Mutational analysis of a nanobody designed against a 1,4-alpha-glucan branching enzyme

The target came from an alphaproteobacterial 1,4-alpha-glucan branching enzyme, possibly as a single domain: MSASKTTTDHDTIRKWAESRDGHPARVKGASNGGLLRIDFGKPEERLEEISWEDFFRIFDENKLAFLFQDRTAEGKVSRFFKFIDRD

The starting binder was a 123-residue nanobody: DVQLVESGGGLVQPGGSLRLSCAASGRITDDYAMGWFRQAPGKEREFIGAILLKIDKTYYALSEYGRFTISRDNSKNTLYLQMNSLRPEDTAVYYCAASDQGYISRARGYEYWGQGTLVTVSS

Predicted complex (target, then binder):
Amino acid sequence: MSASKTTTDHDTIRKWAESRDGHPARVKGASNGGLLRIDFGKPEERLEEISWEDFFRIFDENKLAFLFQDRTAEGKVSRFFKFIDRD
Amino acid sequence: DVQLVESGGGLVQPGGSLRLSCAASGRITDDYAMGWFRQAPGKEREFIGAILLKIDKTYYALSEYGRFTISRDNSKNTLYLQMNSLRPEDTAVYYCAASDQGYISRARGYEYWGQGTLVTVSS
Repeated sequence: MSASKTTTDHDTIRKWAESRDGHPARVKGASNGGLLRIDFGKPEERLEEISWEDFFRIFDENKLAFLFQDRTAEGKVSRFFKFIDRD
Repeated sequence: DVQLVESGGGLVQPGGSLRLSCAASGRITDDYAMGWFRQAPGKEREFIGAILLKIDKTYYALSEYGRFTISRDNSKNTLYLQMNSLRPEDTAVYYCAASDQGYISRARGYEYWGQGTLVTVSS
């Protein structure tokens, strides 16, 4: 089955998200470093779109890594991701 | 909504073992992470570890040192924390947490919390 991957590379994350119609976002009201999200177009009133520049600044400042899946076990394009600590 | 209830805390001697349980109810989908945190007096909540339900993979804090193990039962409604080789510095209130948000190792990334269960390690 398709295994999850982890990366800190900005281009990899951006290309993964954009190819899936994902946009960089954060949770509204999270002013102190933010809770990052990728918005795939679901109606989530709590999200605000941000630039990729702001996304990756917060990502790096918080020493995050990106856990993601390219394809599901059934071979379909996956939108599953999580943020984990970089170490 | 999700409700979490921890149990299994108590007094234990140094070197002993204890298993904590977290009974979860409500709508928990595969997108959720479920985690354990603890808070000693005068300190911030500390991440212990979490399980990602969709891929059934467990992540532990780097400082954990291999003494704690996270597992869940086949029904996926109960999360466990097995604690071995306990030390006085493990004395804390232990919390179960859950969220479908993207962060797994930060308390601010969890939306639902239990009330906590006290673990005291003392001779």

The site centred on the target strand from F81 to D85, flanked by target L35, L36, N62, L67 and F80. The binder's CDR3 loop hydrogen-bonded along this strand, while CDR2 covered neighbouring nonpolar side chains. All structures and binding changes were computed, and none was measured. Numbering is sequential along each chain, and residues belong to the binder unless assigned to the target. Each mutant was compared with its parent, the best design at that point.

In L52E/Y59W/Q101I, the original leucine had touched target L67 and K82, the tyrosine target L67 and I84, and the glutamine backbone target K82. The mutant was predicted to bind far less avidly than the parent. No reliable pose emerged, although placing a carboxylate beside target L67 may have been costly.

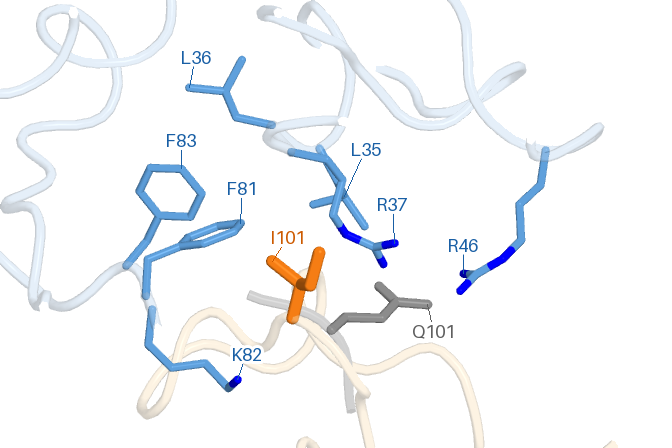
Q101I is shown near target L35, R37 and K82, with the old side chain gray, the new one orange and target residues blue. Throughout, dashed lines are the polar contacts of just the one model drawn; some don't hold up in repeat predictions, and the text doesn't count them.

S105N/R108Y/E111K replaced a serine bonded to target D85, an arginine contacting target L35 and N62, and a glutamate grazing target R46. In predicted binding, this was neither a gain nor a loss. N105 bonded to the backbone of target D85 and lay against target I84, Y108 kept only target L35, and K111 made no lasting contact. The new interactions may have offset the lost ones.

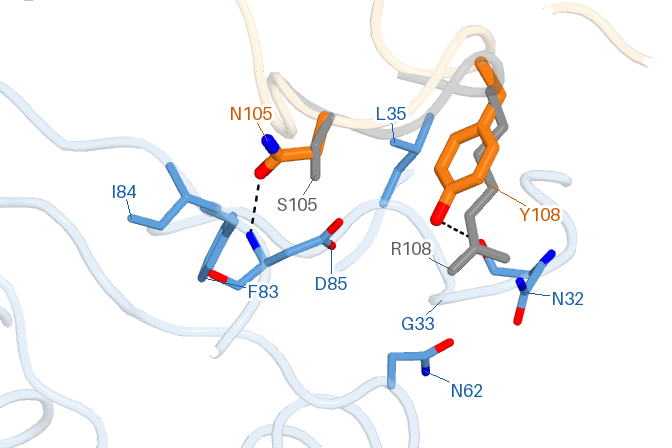
R108Y and S105N are shown with target L35, N62, I84 and D85.

D31W/R108N altered the same arginine and a CDR1 aspartate whose backbone bonded to target K82. Computed binding deteriorated sharply. The complex could not be modelled with confidence, leaving the cause unresolved.

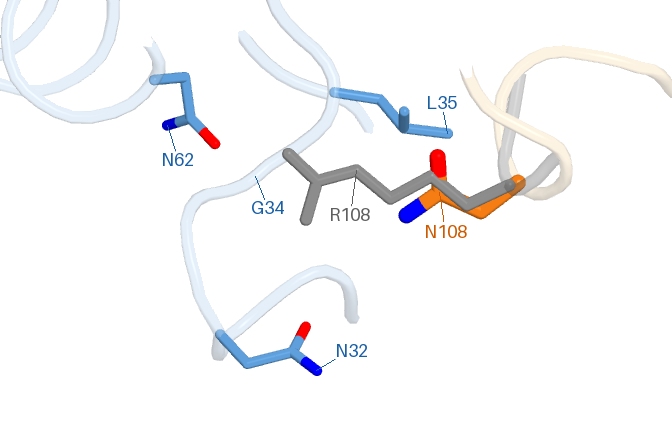
R108N is overlaid on the parent's pose beside target L35 and N62.

K57L/R106Y removed a lysine that brushed target S4 and an arginine that formed a salt bridge with target D85 and bonded to the backbone of target N62. The mutant was expected to bind much less avidly. Its placement was uncertain, but tyrosine cannot supply the charge that paired with the target's aspartate, which may have contributed.

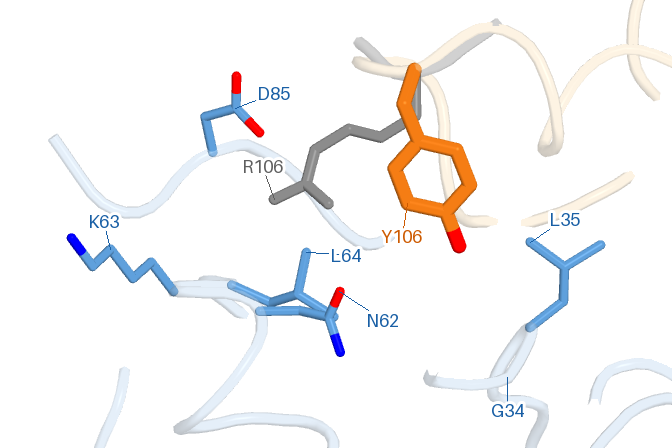
R106Y is overlaid on the parent's pose near target N62 and D85.

D31I/R106Y/R108A changed the residues that met target K82, D85, N62 and L35. In modelled binding, it was a large step backward. No dependable pose was found, though a second decline involving R106Y was consistent with a useful salt bridge.

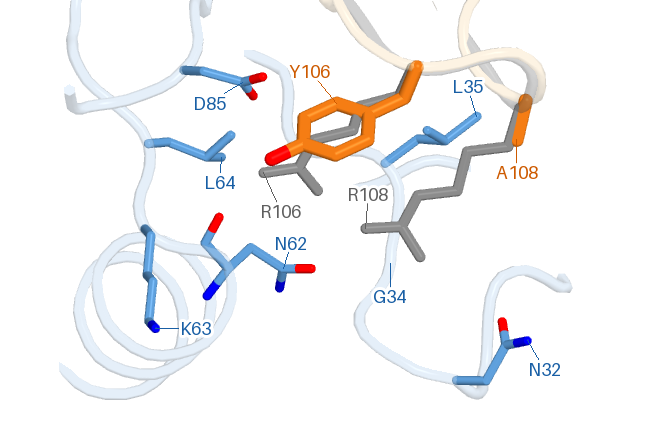
R106Y and R108A are superimposed on the parent's pose with target L35, N62 and D85.

I55M/G109F replaced an isoleucine resting on target F80 and a glycine at the edge of target L35. Predicted binding deteriorated. With no trustworthy pose, altered CDR2 packing could not be distinguished from crowding in CDR3.

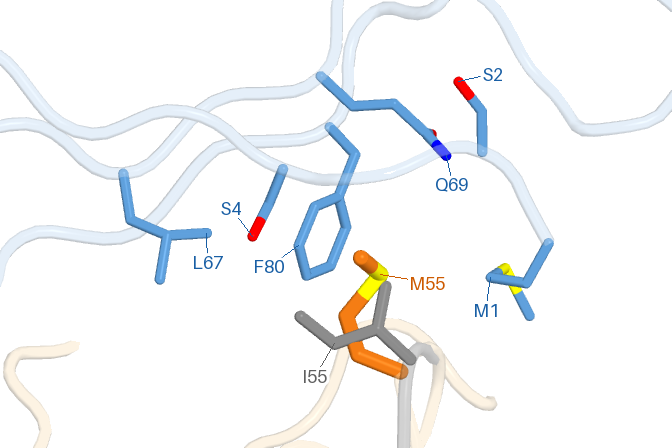
I55M is shown with target L67, Q69 and F80.

Q101Y/Y103N changed the glutamine beside target K82 and a tyrosine that lay against target L35, L36, L64 and F83 while bonding to the backbone of target G34 and L36. The mutant was expected to bind about as well as the parent. Y101 covered target L35 and R37, and N103 bonded to target D85, although G102 lost its backbone pairing with target F83. The new ring may have partly substituted for the old.

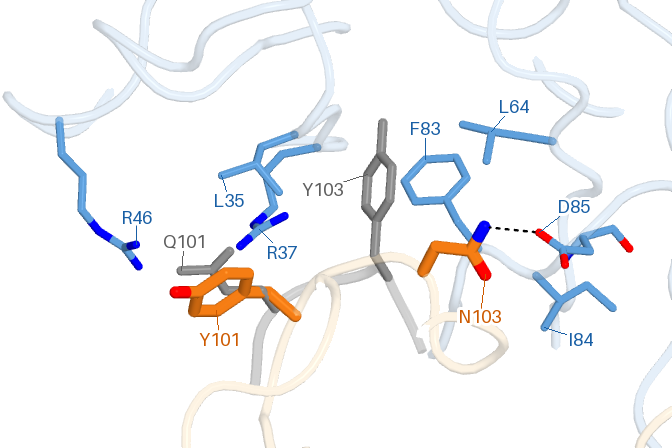
Y103N and Q101Y are shown among target L35, R37, L64 and D85.

D100Y/G102A/S105T altered residues hydrogen-bonded to target K82, F83 and D85, respectively. In predicted binding, it was an improvement, and it became the parent. Those bonds survived, T105 added packing against target D85, A33 met target K82, and Q101 engaged target R37. Alanine and threonine restrict the backbone more than glycine and serine and may have steadied the loop, but no single mutation could be credited.

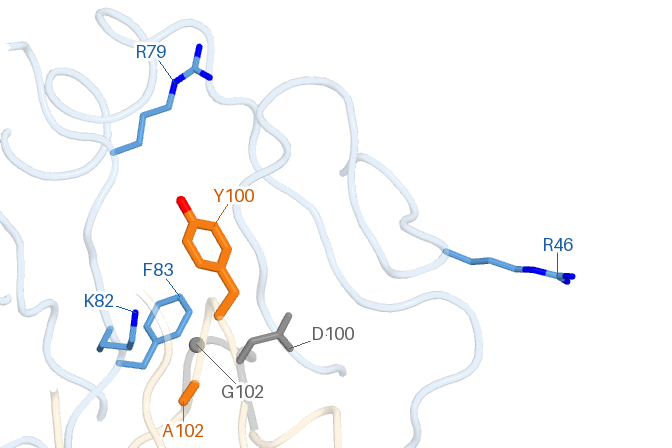
G102A and D100Y are shown with target R79, K82 and F83.

Y100D/R108L replaced the new parent's tyrosine, whose backbone bonded to target K82, and an arginine now bonded to the backbone of target G34. Computed binding deteriorated. D100 only grazed target K82, L108 had no stable partner, and Q101 lost its bonds to target R37 and I38, suggesting a less securely held loop.

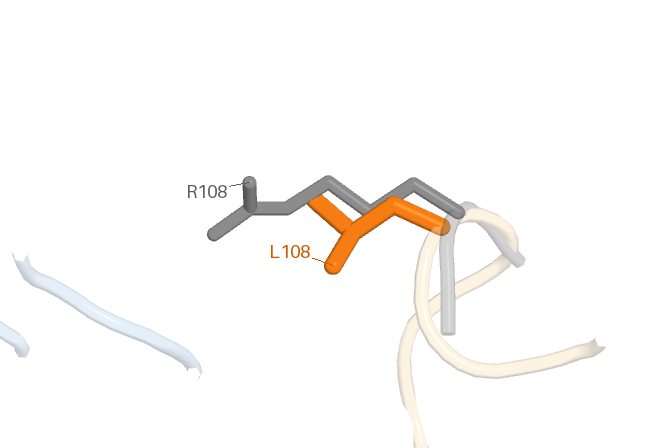
R108L is shown with the parent laid onto the mutant's pose.

L52F/Y100D/Q101L changed the leucine on target L67 and K82, the tyrosine beside target K82, and a glutamine now contacting target R37, I38 and F81. The mutant was predicted to bind far less avidly. F52 additionally reached target F80, but D100 scarcely met the target and L101 made only a backbone bond to target K82. The extra aromatic contact apparently could not repay the losses in CDR3.

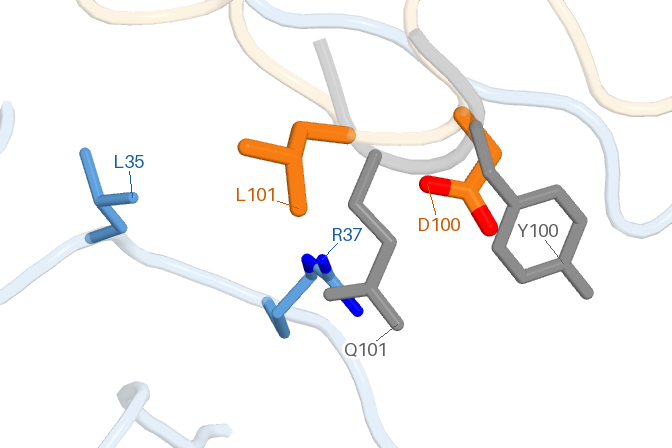
Q101L and Y100D are shown near target L35 and R37, with the parent laid onto the mutant's pose.

I104L/R108G replaced an isoleucine lying on target K82 and I84 and the arginine bonded to target G34. Predicted binding showed neither gain nor loss. L104 retained contact with target I84 and backbone pairing with target F83, while G108 merely brushed target L35. The similar side chain probably preserved the strand pairing, and the arginine seemed dispensable here.

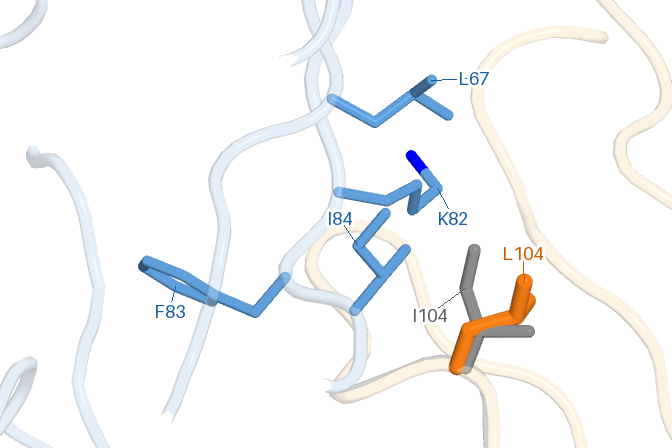
I104L is shown with target K82, F83 and I84.

In R27P/K54L/Y103S, the arginine had grazed target E44, the lysine had rested on target F80, and the tyrosine had covered target L35, L36, L64 and F83. Modelled binding deteriorated. P27 made no steady contact and L54 still met target F80, but S103 hardly reached the target. Serine was plausibly too small for this nonpolar patch.

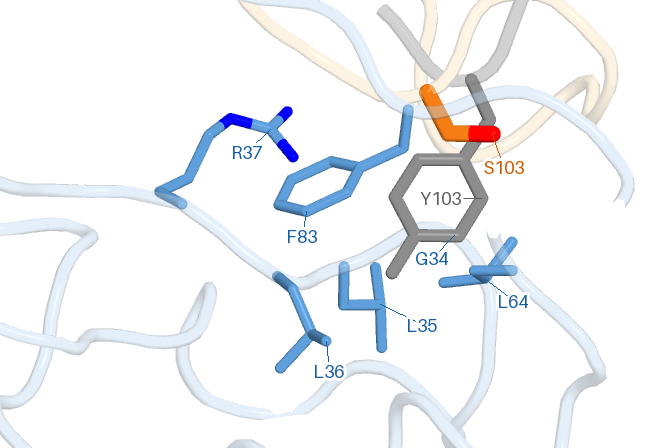
Y103S is shown with target L35, L36, L64 and F83.

D31W/D56F/Q101F put aromatic rings in place of the aspartate at target K82, an aspartate with no steady partner, and the glutamine at target R37. The mutant was expected to bind much less avidly. It could not be placed reliably, so contacts offered no explanation.

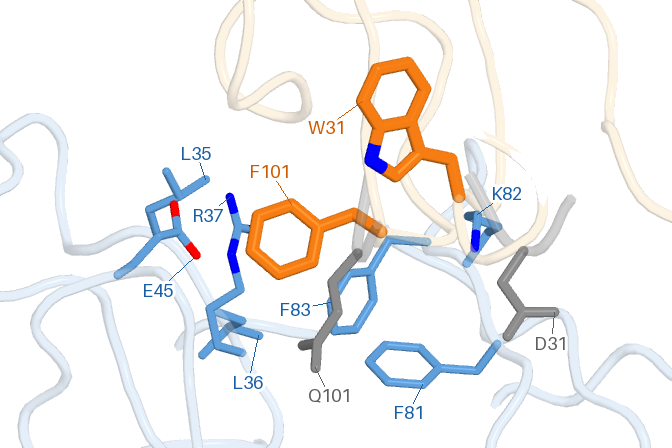
Q101F and D31W are overlaid on the parent's pose near target R37, F81 and K82.

R27H/K54A/Q101M altered residues adjoining target E44, F80 and R37, respectively. In predicted binding, it was a step backward. H27 had no lasting contact, A54 stayed on target F80, and M101 met target L35 and K82, while Y100 lost its bond to target K82. Methionine cannot reproduce the amide's bond to the backbone of target I38, which may have contributed.

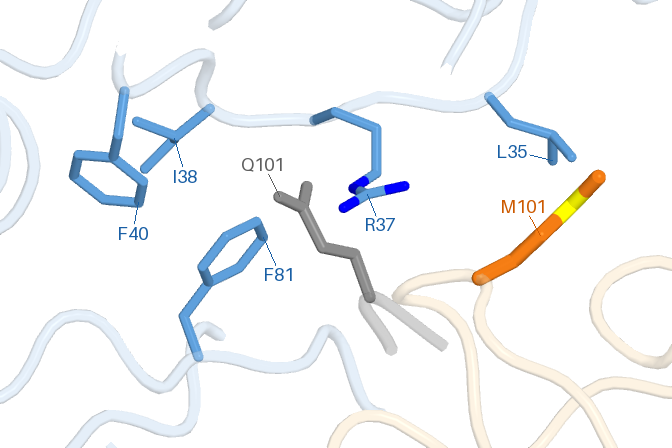
Q101M is shown with target L35, R37, I38 and F81.

Y100D/Q101H/R108G replaced the residues bonded to target K82, R37, I38 and G34. Computed binding again deteriorated. The backbones of D100 and H101 both bonded to target K82, but G108 lacked a steady contact and A33 left target K82. Losing the glutamine's interactions was one possible cause.

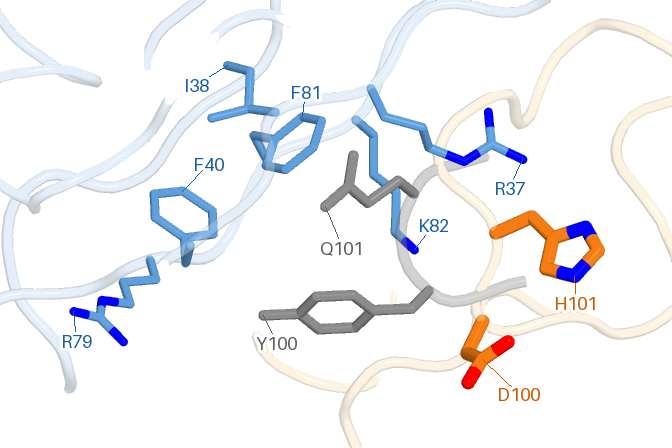
Q101H and Y100D are shown with target R37, I38 and K82.

A33E/D56I changed a CDR1 alanine lying against target K82 and a CDR2 aspartate without a regular partner. The mutant was expected to bind far less avidly. No reliable pose was available to show why, although glutamate may have been too large for the alanine's place despite the nearby positive charge.

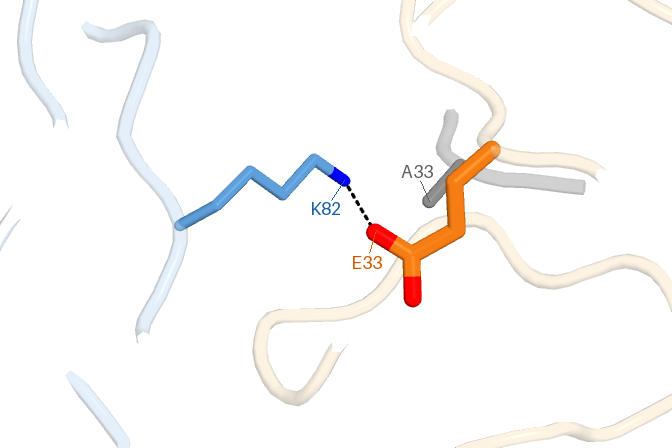
A33E is shown beside target K82.

Y100D/Y103L exchanged two tyrosines, one bonded through its backbone to target K82 and the other spanning target L35, L36, L64 and F83. In predicted binding, the mutant was a large improvement, and it became the parent. The pose shifted, leaving L103 against target L35 and F83 and D100 only just reaching target K82. K57 bonded to target S4, Y59 met target I84 and framework L62 met target D87, while Q101 released target R37. A compact hydrophobic side chain may have let the binder settle across a wider surface. Y100D had previously appeared only in mutants predicted to be weaker, but neither mutation had been tested alone.

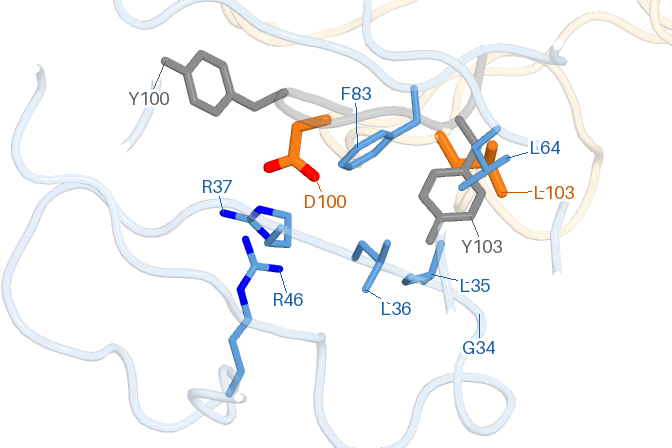
Y103L and Y100D are shown with target L35, L36, L64 and F83.

Y59M/A102M replaced the CDR2 tyrosine on target I84 and the CDR3 alanine that now rested against target F81 and F83. Modelled binding deteriorated sharply. M59 still touched target I84, and M102 kept the backbone pairing while extending to target R37, but Q101 and L103 both lost contact with target L35. The longer side chain at 102 may have pushed its neighbours off that leucine.

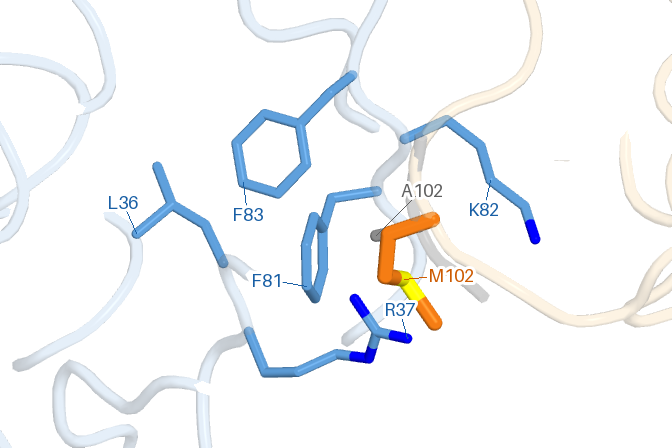
A102M is shown with target R37, F81 and F83.

The best design overall was therefore the Y100D/Y103L mutant. With position 100 restored to aspartate, it differed from the start by G102A/Y103L/S105T. Its interface was modelled with confidence, and it was predicted to bind far more avidly than the starting nanobody.

Its sequence was: DVQLVESGGGLVQPGGSLRLSCAASGRITDDYAMGWFRQAPGKEREFIGAILLKIDKTYYALSEYGRFTISRDNSKNTLYLQMNSLRPEDTAVYYCAASDQALITRARGYEYWGQGTLVTVSS

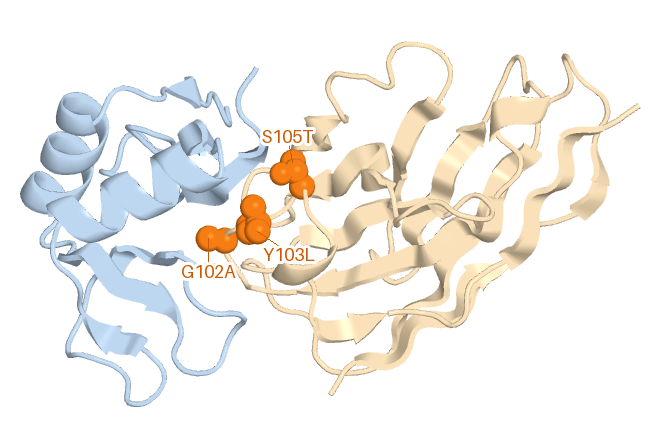
The whole final complex is shown with the target pale blue, the binder pale orange and the side chains that differ from the start as orange spheres.

Taken together, the predictions favoured a CDR3 whose backbone paired with target F83 through positions 102 and 104. The preferred side chains were a small alanine at 102, a leucine at 103 for target L35 and F83, a branched aliphatic residue at 104 for target I84, and a hydrogen-bonding threonine at 105 followed by an arginine at 106 for target D85. In CDR2, they favoured keeping L52, I55 and Y59 as nonpolar cover for target L67, F80 and I84. Changes to avoid included glutamate at 33 or 52, large nonpolar residues at 31, a long side chain at 102, serine at 103, loss of the charge at 106 and most replacements of Q101. Because the mutations came in combinations, each of these preferences remained an inference.